# Substitutions in a minibinder against a Planctomycetota MPN domain-containing protein

Target sequence: MLVISAQAVAKIIEEAQRAYPHEGCGMLVGRREGEDFVVTEAPTAANENTDRPKVWYDLSPEDQLRISRDAQKRGLDVIGYYHSHPDHPAAPSEGDRSRAFGSFVYVIASVEKGKYKVMTAWTLDDEMAFPEHTAKFTRVEIK

Starting minibinder, 80 residues: SKKIEKLIRVMERHVENFEEKATNLREFYEIIRERAPKNEDDEEFLEEKFDDEAEQMAEQFLRRMIKALKEMEEVLKEEQ

Computed backbone of the complex, before any changes:
Amino acid sequence: MLVISAQAVAKIIEEAQRAYPHEGCGMLVGRREGEDFVVTEAPTAANENTDRPKVWYDLSPEDQLRISRDAQKRGLDVIGYYHSHPDHPAAPSEGDRSRAFGSFVYVIASVEKGKYKVMTAWTLDDEMAFPEHTAKFTRVEIK
Amino acid sequence: SKKIEKLIRVMERHVENFEEKATNLREFYEIIRERAPKNEDDEEFLEEKFDDEAEQMAEQFLRRMIKALKEMEEVLKEEQ
């Protein structure tokens, strides 16, 4: 489950609308509590928009290091990533799925014609299911 | 049995997912390590973060494999 502060939600929406018609992006800062992701901050990170799909969201390495170090100094961690889909559904693309790693939560916000519509949260599907799982991402409930 | 075959496929899927995630983690770390550090403290911090993530992934993977093996054991008991 994703527990996200109102401040972090507002930051994601602000960045998603600001970046339109481009993708907005950033990191999710907080703590893991068992199976729950508790997000308190959503700092923005520069989108470098590269042709290489080797990092999630093409985020600036310098911003990622700075944000990670700042979080650790406050007893927090980077526990996920967010980006927006301008004029597309809030669901992972195949590129998003193939590049995901670790135990992160991934938040996607849809923006239609410059206005935020909905956000969804996802984790990599490493749980066995009966019958067998066929998708890499599983939807996570947001609270 | 078909139940055992299904559990084996589940285990194979866990291995594939782990290998993919490990590759992505390594690539992610290499990209950041090449550009972001300004000093040895930054390098050390990144190495510690990478090690922590790799350990968490390995623990999660092992836990899933143990769970699958326990389920297989239960199936074998039922089929006797």

The site on this MPN domain-containing protein includes a helix spanning P61 to Q72, a loop around F101 and an acidic loop at D126 and E127. The binder meets it with two helices and their connecting loop. All structures and binding outcomes here are computed predictions, not measurements. Each design alters the parent sequence, meaning the best binder so far.

## 1. R35->W

R35, in the binder's loop, forms salt bridges with target E48 and E62 and rests against P61. What does tryptophan do here?

Result: It is predicted to weaken binding greatly, leaving no reliable pose. The acidic pair probably needs a positive partner.

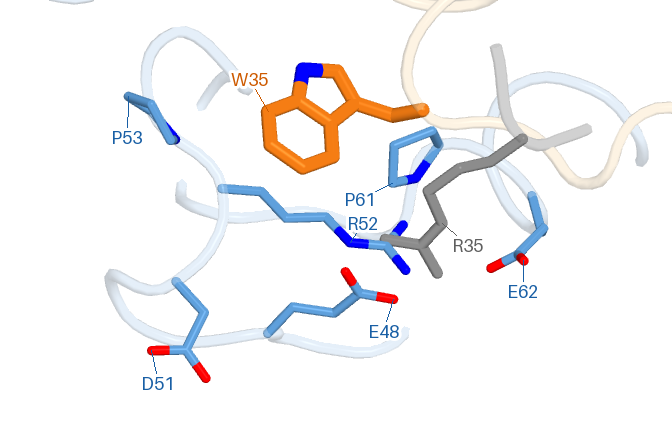
R35->W near target E48, P61 and E62, with the old side chain gray, the new one orange and target residues blue. Each close-up shows one of several predicted models, with close polar atoms joined by dashes; the text follows the consensus of the predictions, so the two can differ.

## 2. D42->L and E71->S

In binder helix 2, D42 touches target L65 and pairs with R69, while E71 has no lasting contact. How do leucine and serine fare?

Result: The design scores far below the parent sequence and cannot be placed with confidence. Losing the salt bridge is a plausible cause, though the substitutions are not separated.

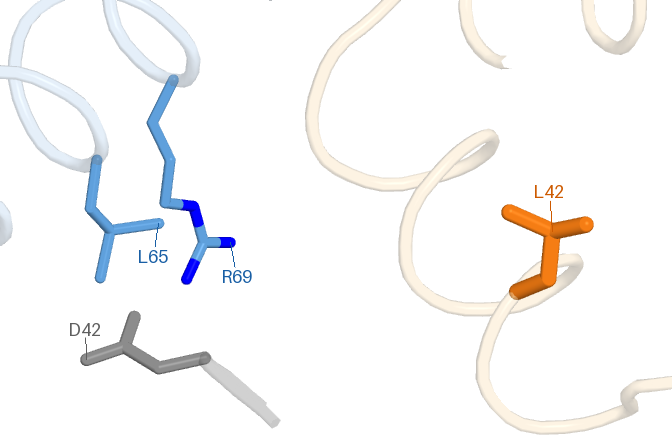
D42->L, overlaid on the parent's pose, beside target L65 and R69.

## 3. F45->W

F45, in binder helix 2, lies across target L65, S68, R69 and Q72. What follows from enlarging its ring?

Result: Tryptophan is predicted to impair binding, and the pose becomes uncertain. Its bulk may fit this helical surface less well.

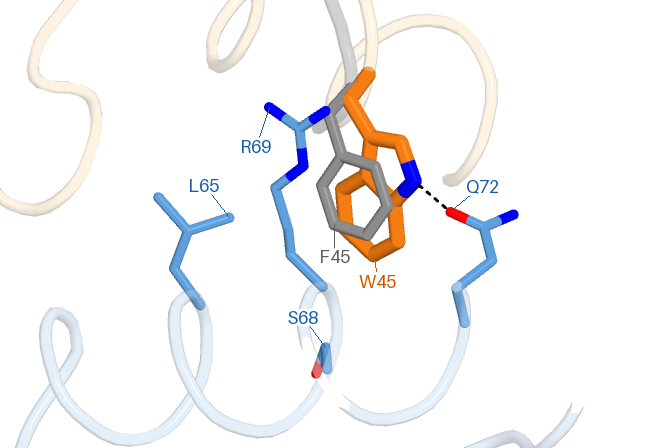
F45->W against target L65, S68, R69 and Q72.

## 4. R9->K and A36->M

Binder R9, in helix 1, makes no stable contact, while loop residue A36 sits against target P61 and L65. What if they become lysine and methionine?

Result: A large predicted loss follows, with no dependable pose. Methionine may crowd a space suited to alanine, although K9 could contribute.

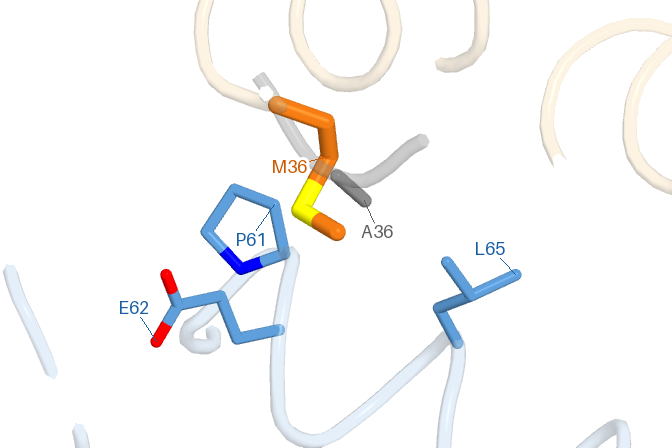
A36->M near target P61, E62 and L65.

## 5. R35->M and E71->D

Binder R35 pairs with target E48 and E62, and binder E71 has no steady partner. How does methionine at 35 combine with a shorter acid at 71?

Result: The pair is predicted to be harmful, and the binder's placement is unresolved. Like tryptophan, methionine lacks the charge for those salt bridges, a likely shared cause.

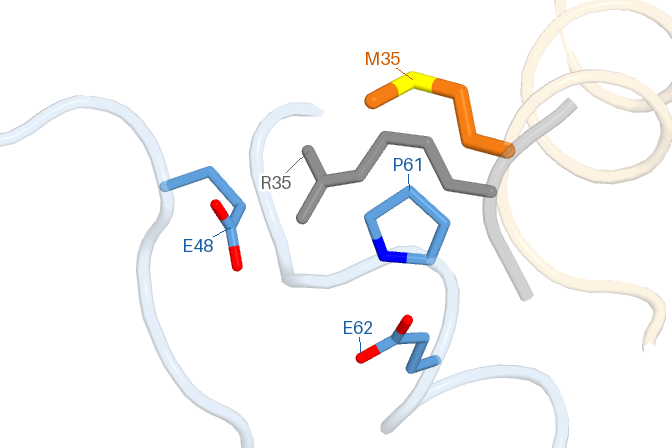
R35->M beside target E48, P61 and E62.

## 6. I32->L and M57->R

I32, in binder helix 1, contacts target P61 and Q64, while M57, in helix 2, meets target G102. What do leucine and arginine bring?

Result: Together they are predicted to weaken binding, and no clear pose emerges. Either altered branching or a new charge at a packing position could be responsible.

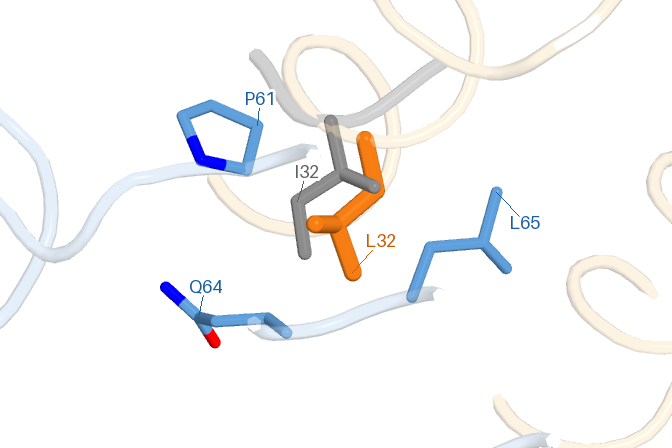
I32->L near target P61, Q64 and L65.

## 7. I32->W and D41->Q

Binder I32 rests on target P61 and Q64, and D41, in binder helix 2, only grazes target R69. What happens with tryptophan and glutamine?

Result: The design scores below the parent sequence, with an uncertain pose. Both replacements of I32 hint that its shape matters, but neither is tested alone.

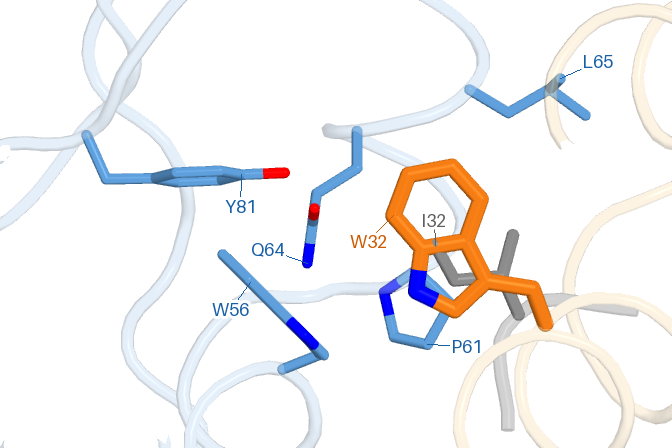
I32->W among target W56, P61, Q64, L65 and Y81.

## 8. D42->W

Binder D42 lies against target L65 and forms a salt bridge with R69. How does an aromatic side chain compare?

Result: It is predicted to impair binding severely, giving no trustworthy pose. As with leucine, a hydrophobic group probably cannot make up for the charge pair. The starting binder remains the parent sequence.

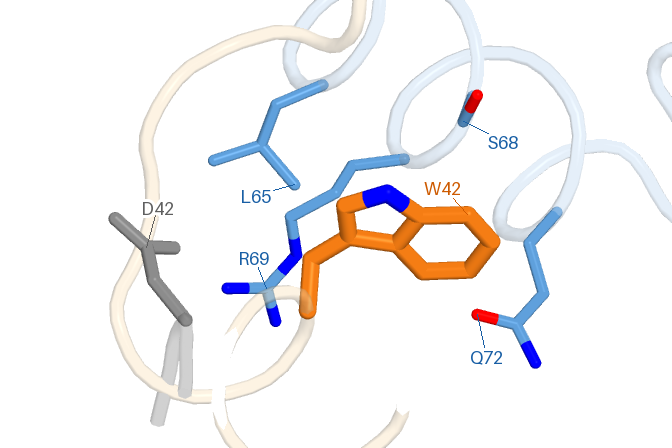
D42->W, overlaid on the parent's pose, near target L65, S68, R69 and Q72.

## 9. N17->Y

N17, in binder helix 1, only brushes target D126. What does tyrosine change?

Result: It is predicted to strengthen binding and enters the parent sequence. Y17 hydrogen-bonds to target D126 and packs against D126 and A135, so its longer reach probably fills unused space. Binder M57 also gains contact with target F101, while binder R64 loses its salt bridge to D126.

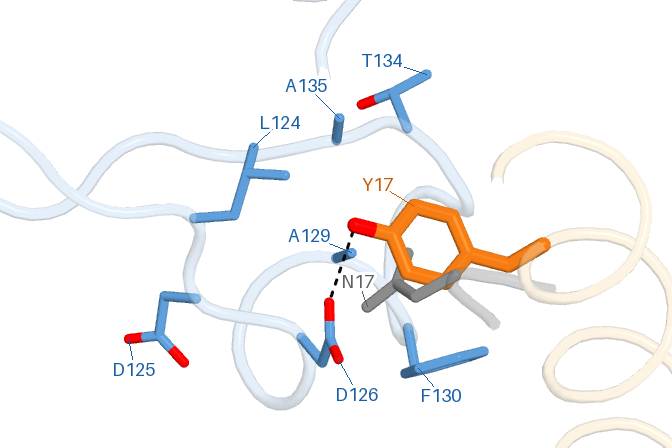
N17->Y near target L124, D126, F130 and A135.

## 10. I31->R

I31, in binder helix 1, makes glancing contact with target P61. What is the effect of arginine?

Result: The substitution is a predicted gain and is carried forward. R31 forms salt bridges with target E48 and D58, hydrogen-bonds to the L59 backbone and leans on P61. A long, positive side chain appears to suit this acidic patch.

Elsewhere, binder K21 trades its salt bridge with target D126 for hydrogen bonds to the backbone of R97, S98 and A100. Binder M57 loses its packing against target F101, and binder K67 its salt bridge to target E127.

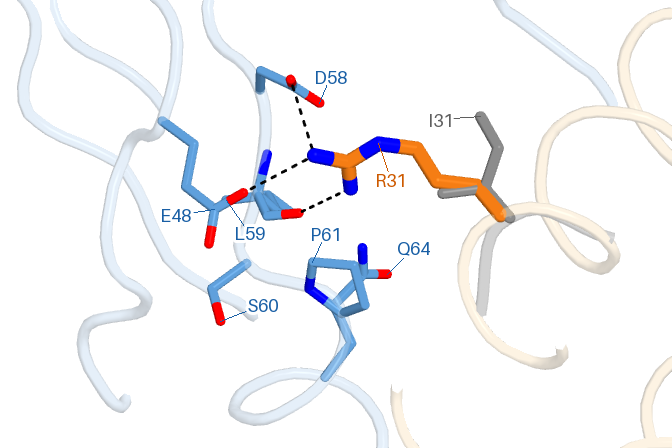
I31->R beside target E48, D58, L59 and P61.

## 11. F28->L and D42->Y

F28, in binder helix 1, nestles against target Q64, Y81 and F101, and binder D42 meets target L65 and R69. How do leucine and tyrosine perform?

Result: They score far below the parent sequence, without a reliable pose. Losing the ring at 28, the salt bridge at 42 or both may explain this.

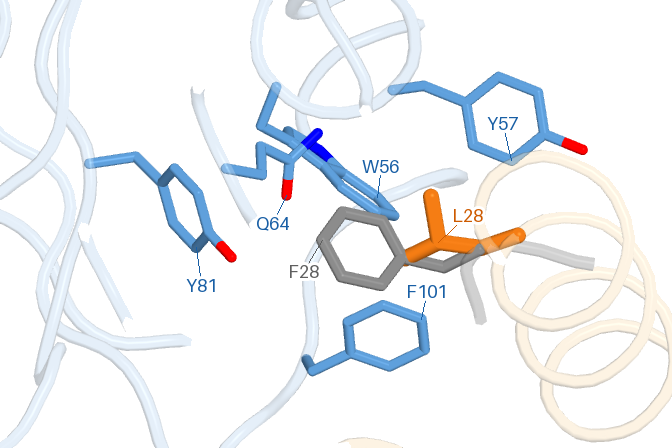
F28->L among target Q64, Y81 and F101.

## 12. F28->I

What if binder F28, with its contacts to target Q64, Y81 and F101, becomes isoleucine?

Result: The substitution is predicted to weaken binding and is dropped. I28 still touches target F101 but meets W56 and Y57 in place of Q64 and Y81. A smaller aliphatic group, like leucine before it, probably fills this aromatic region less well.

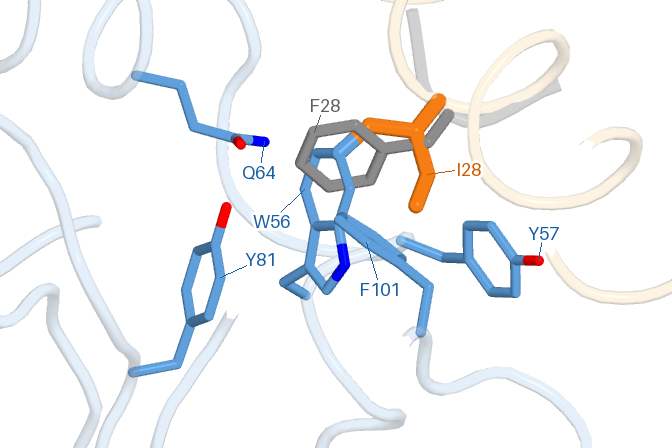
F28->I among target W56, Y57, Q64, Y81 and F101.

## 13. K21->I

K21, in binder helix 1, now hydrogen-bonds to the target backbone at R97, S98 and A100. How does isoleucine compare?

Result: The predicted loss is large, the pose is unresolved, and lysine stays. Isoleucine's side chain cannot donate hydrogen bonds to backbone carbonyls, which is the likely reason.

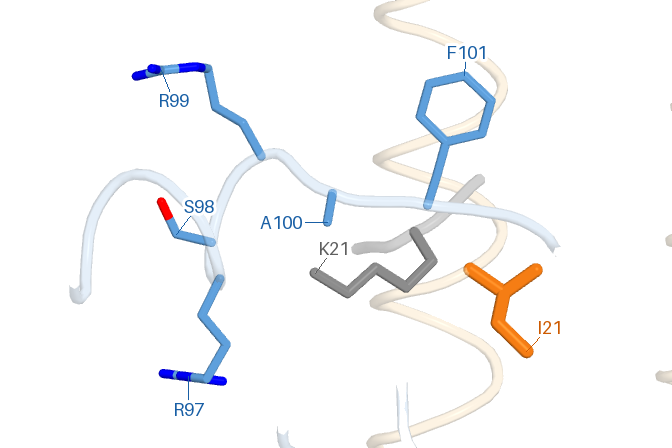
K21->I, overlaid on the parent's pose, beside target R97, S98 and A100.

## 14. R13->E

R13, in binder helix 1, has no persistent target contact. What does reversing its charge do?

Result: It is predicted to be harmless, scoring about level with the parent sequence, and is not kept. E13 skims target M128, and binder R64 gains a hydrogen bond to the target D125 backbone. Position 13 seems peripheral.

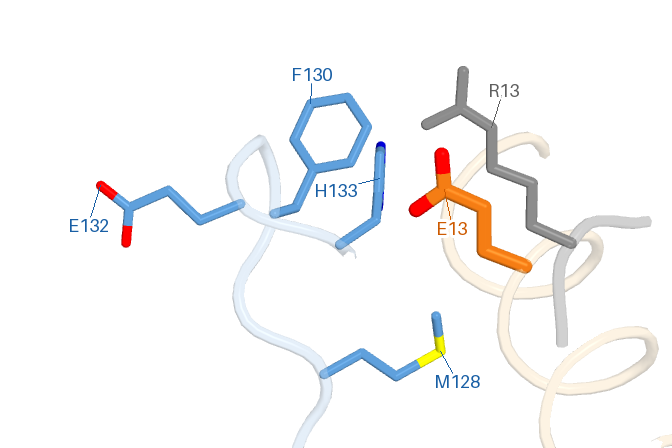
R13->E near target M128, F130, E132 and H133.

## 15. E20->D and F45->D

E20, in binder helix 1, now only grazes target S98, while binder F45 covers target L65, S68, R69 and Q72. What if both become aspartate?

Result: The design is predicted to be very harmful to binding, has no credible pose and is discarded. Lost packing at 45 is the likelier cause, though E20->D may contribute.

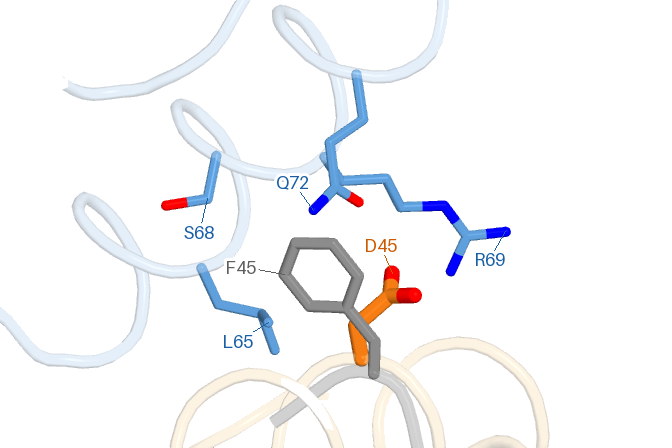
F45->D against target L65, S68, R69 and Q72.

## 16. R64->N and E71->K

In binder helix 2, R64 hydrogen-bonds to the target D126 backbone and touches E127, while E71 has no regular partner. What comes of asparagine and lysine?

Result: The pair is predicted to improve binding and is kept. N64 hydrogen-bonds to the backbone of target D126 and M128 and contacts E127 and M128, while K71 lies against target F130.

Binder V10 gains contact with target M128 as binder Y17 loses it, and binder M57 and K67 regain target F101 and E127, respectively. A closer fit along this target loop may explain the gain, but neither substitution can be credited alone.

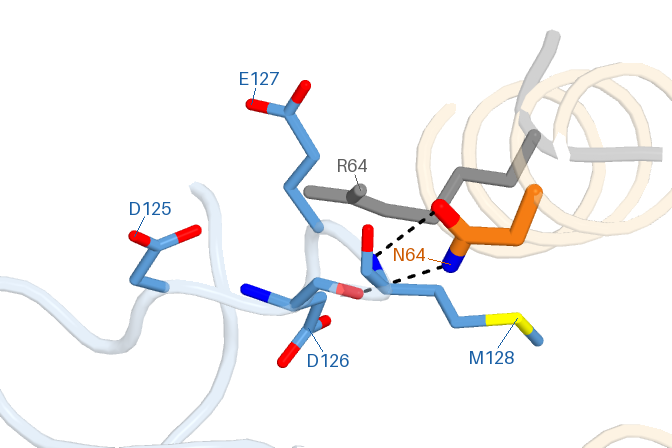
R64->N beside target D125, D126, E127 and M128.

## Which design is best overall?

Design 16, carrying N17->Y, I31->R, R64->N and E71->K, scores far above the starting binder, and its interface is modelled with confidence.

Final sequence: SKKIEKLIRVMERHVEYFEEKATNLREFYERIRERAPKNEDDEEFLEEKFDDEAEQMAEQFLRNMIKALKKMEEVLKEEQ

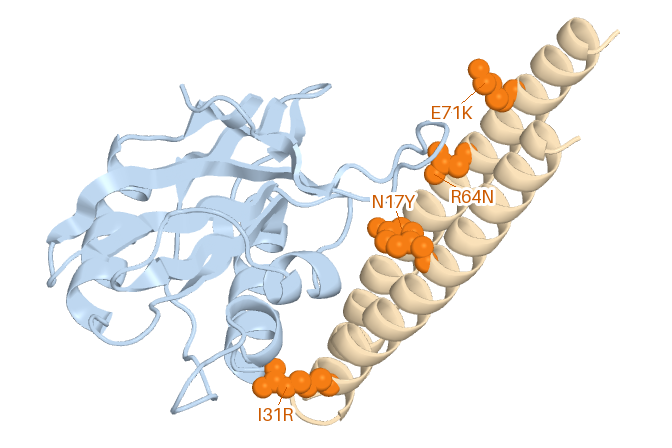
The final complex, with the target pale blue, the binder pale orange and side chains that differ from the start as orange spheres.

## What does this target want from a binder?

The predictions favor complementary charges around the target helix: arginines at binder positions 31 and 35 facing the acidic patch around target E48, and aspartate at 42 facing target R69. They also favor phenylalanine at 28, against target F101, and at 45, across target L65 to Q72. Binder I32 and A36 seem worth keeping, though that evidence comes only from paired substitutions.

Along the target's loops, the predictions favor lysine at binder position 21 for backbone hydrogen bonds, tyrosine at 17 to reach target D126 and A135, and the combination of N64 and K71 beside target D126 to F130.

They argue against replacing the charges at 21, 35 or 42 with hydrophobic groups, shrinking F28 or enlarging F45. The clearest predicted gains from single substitutions come where a side chain that scarcely reaches the target gives way to a longer one matching the nearby chemistry.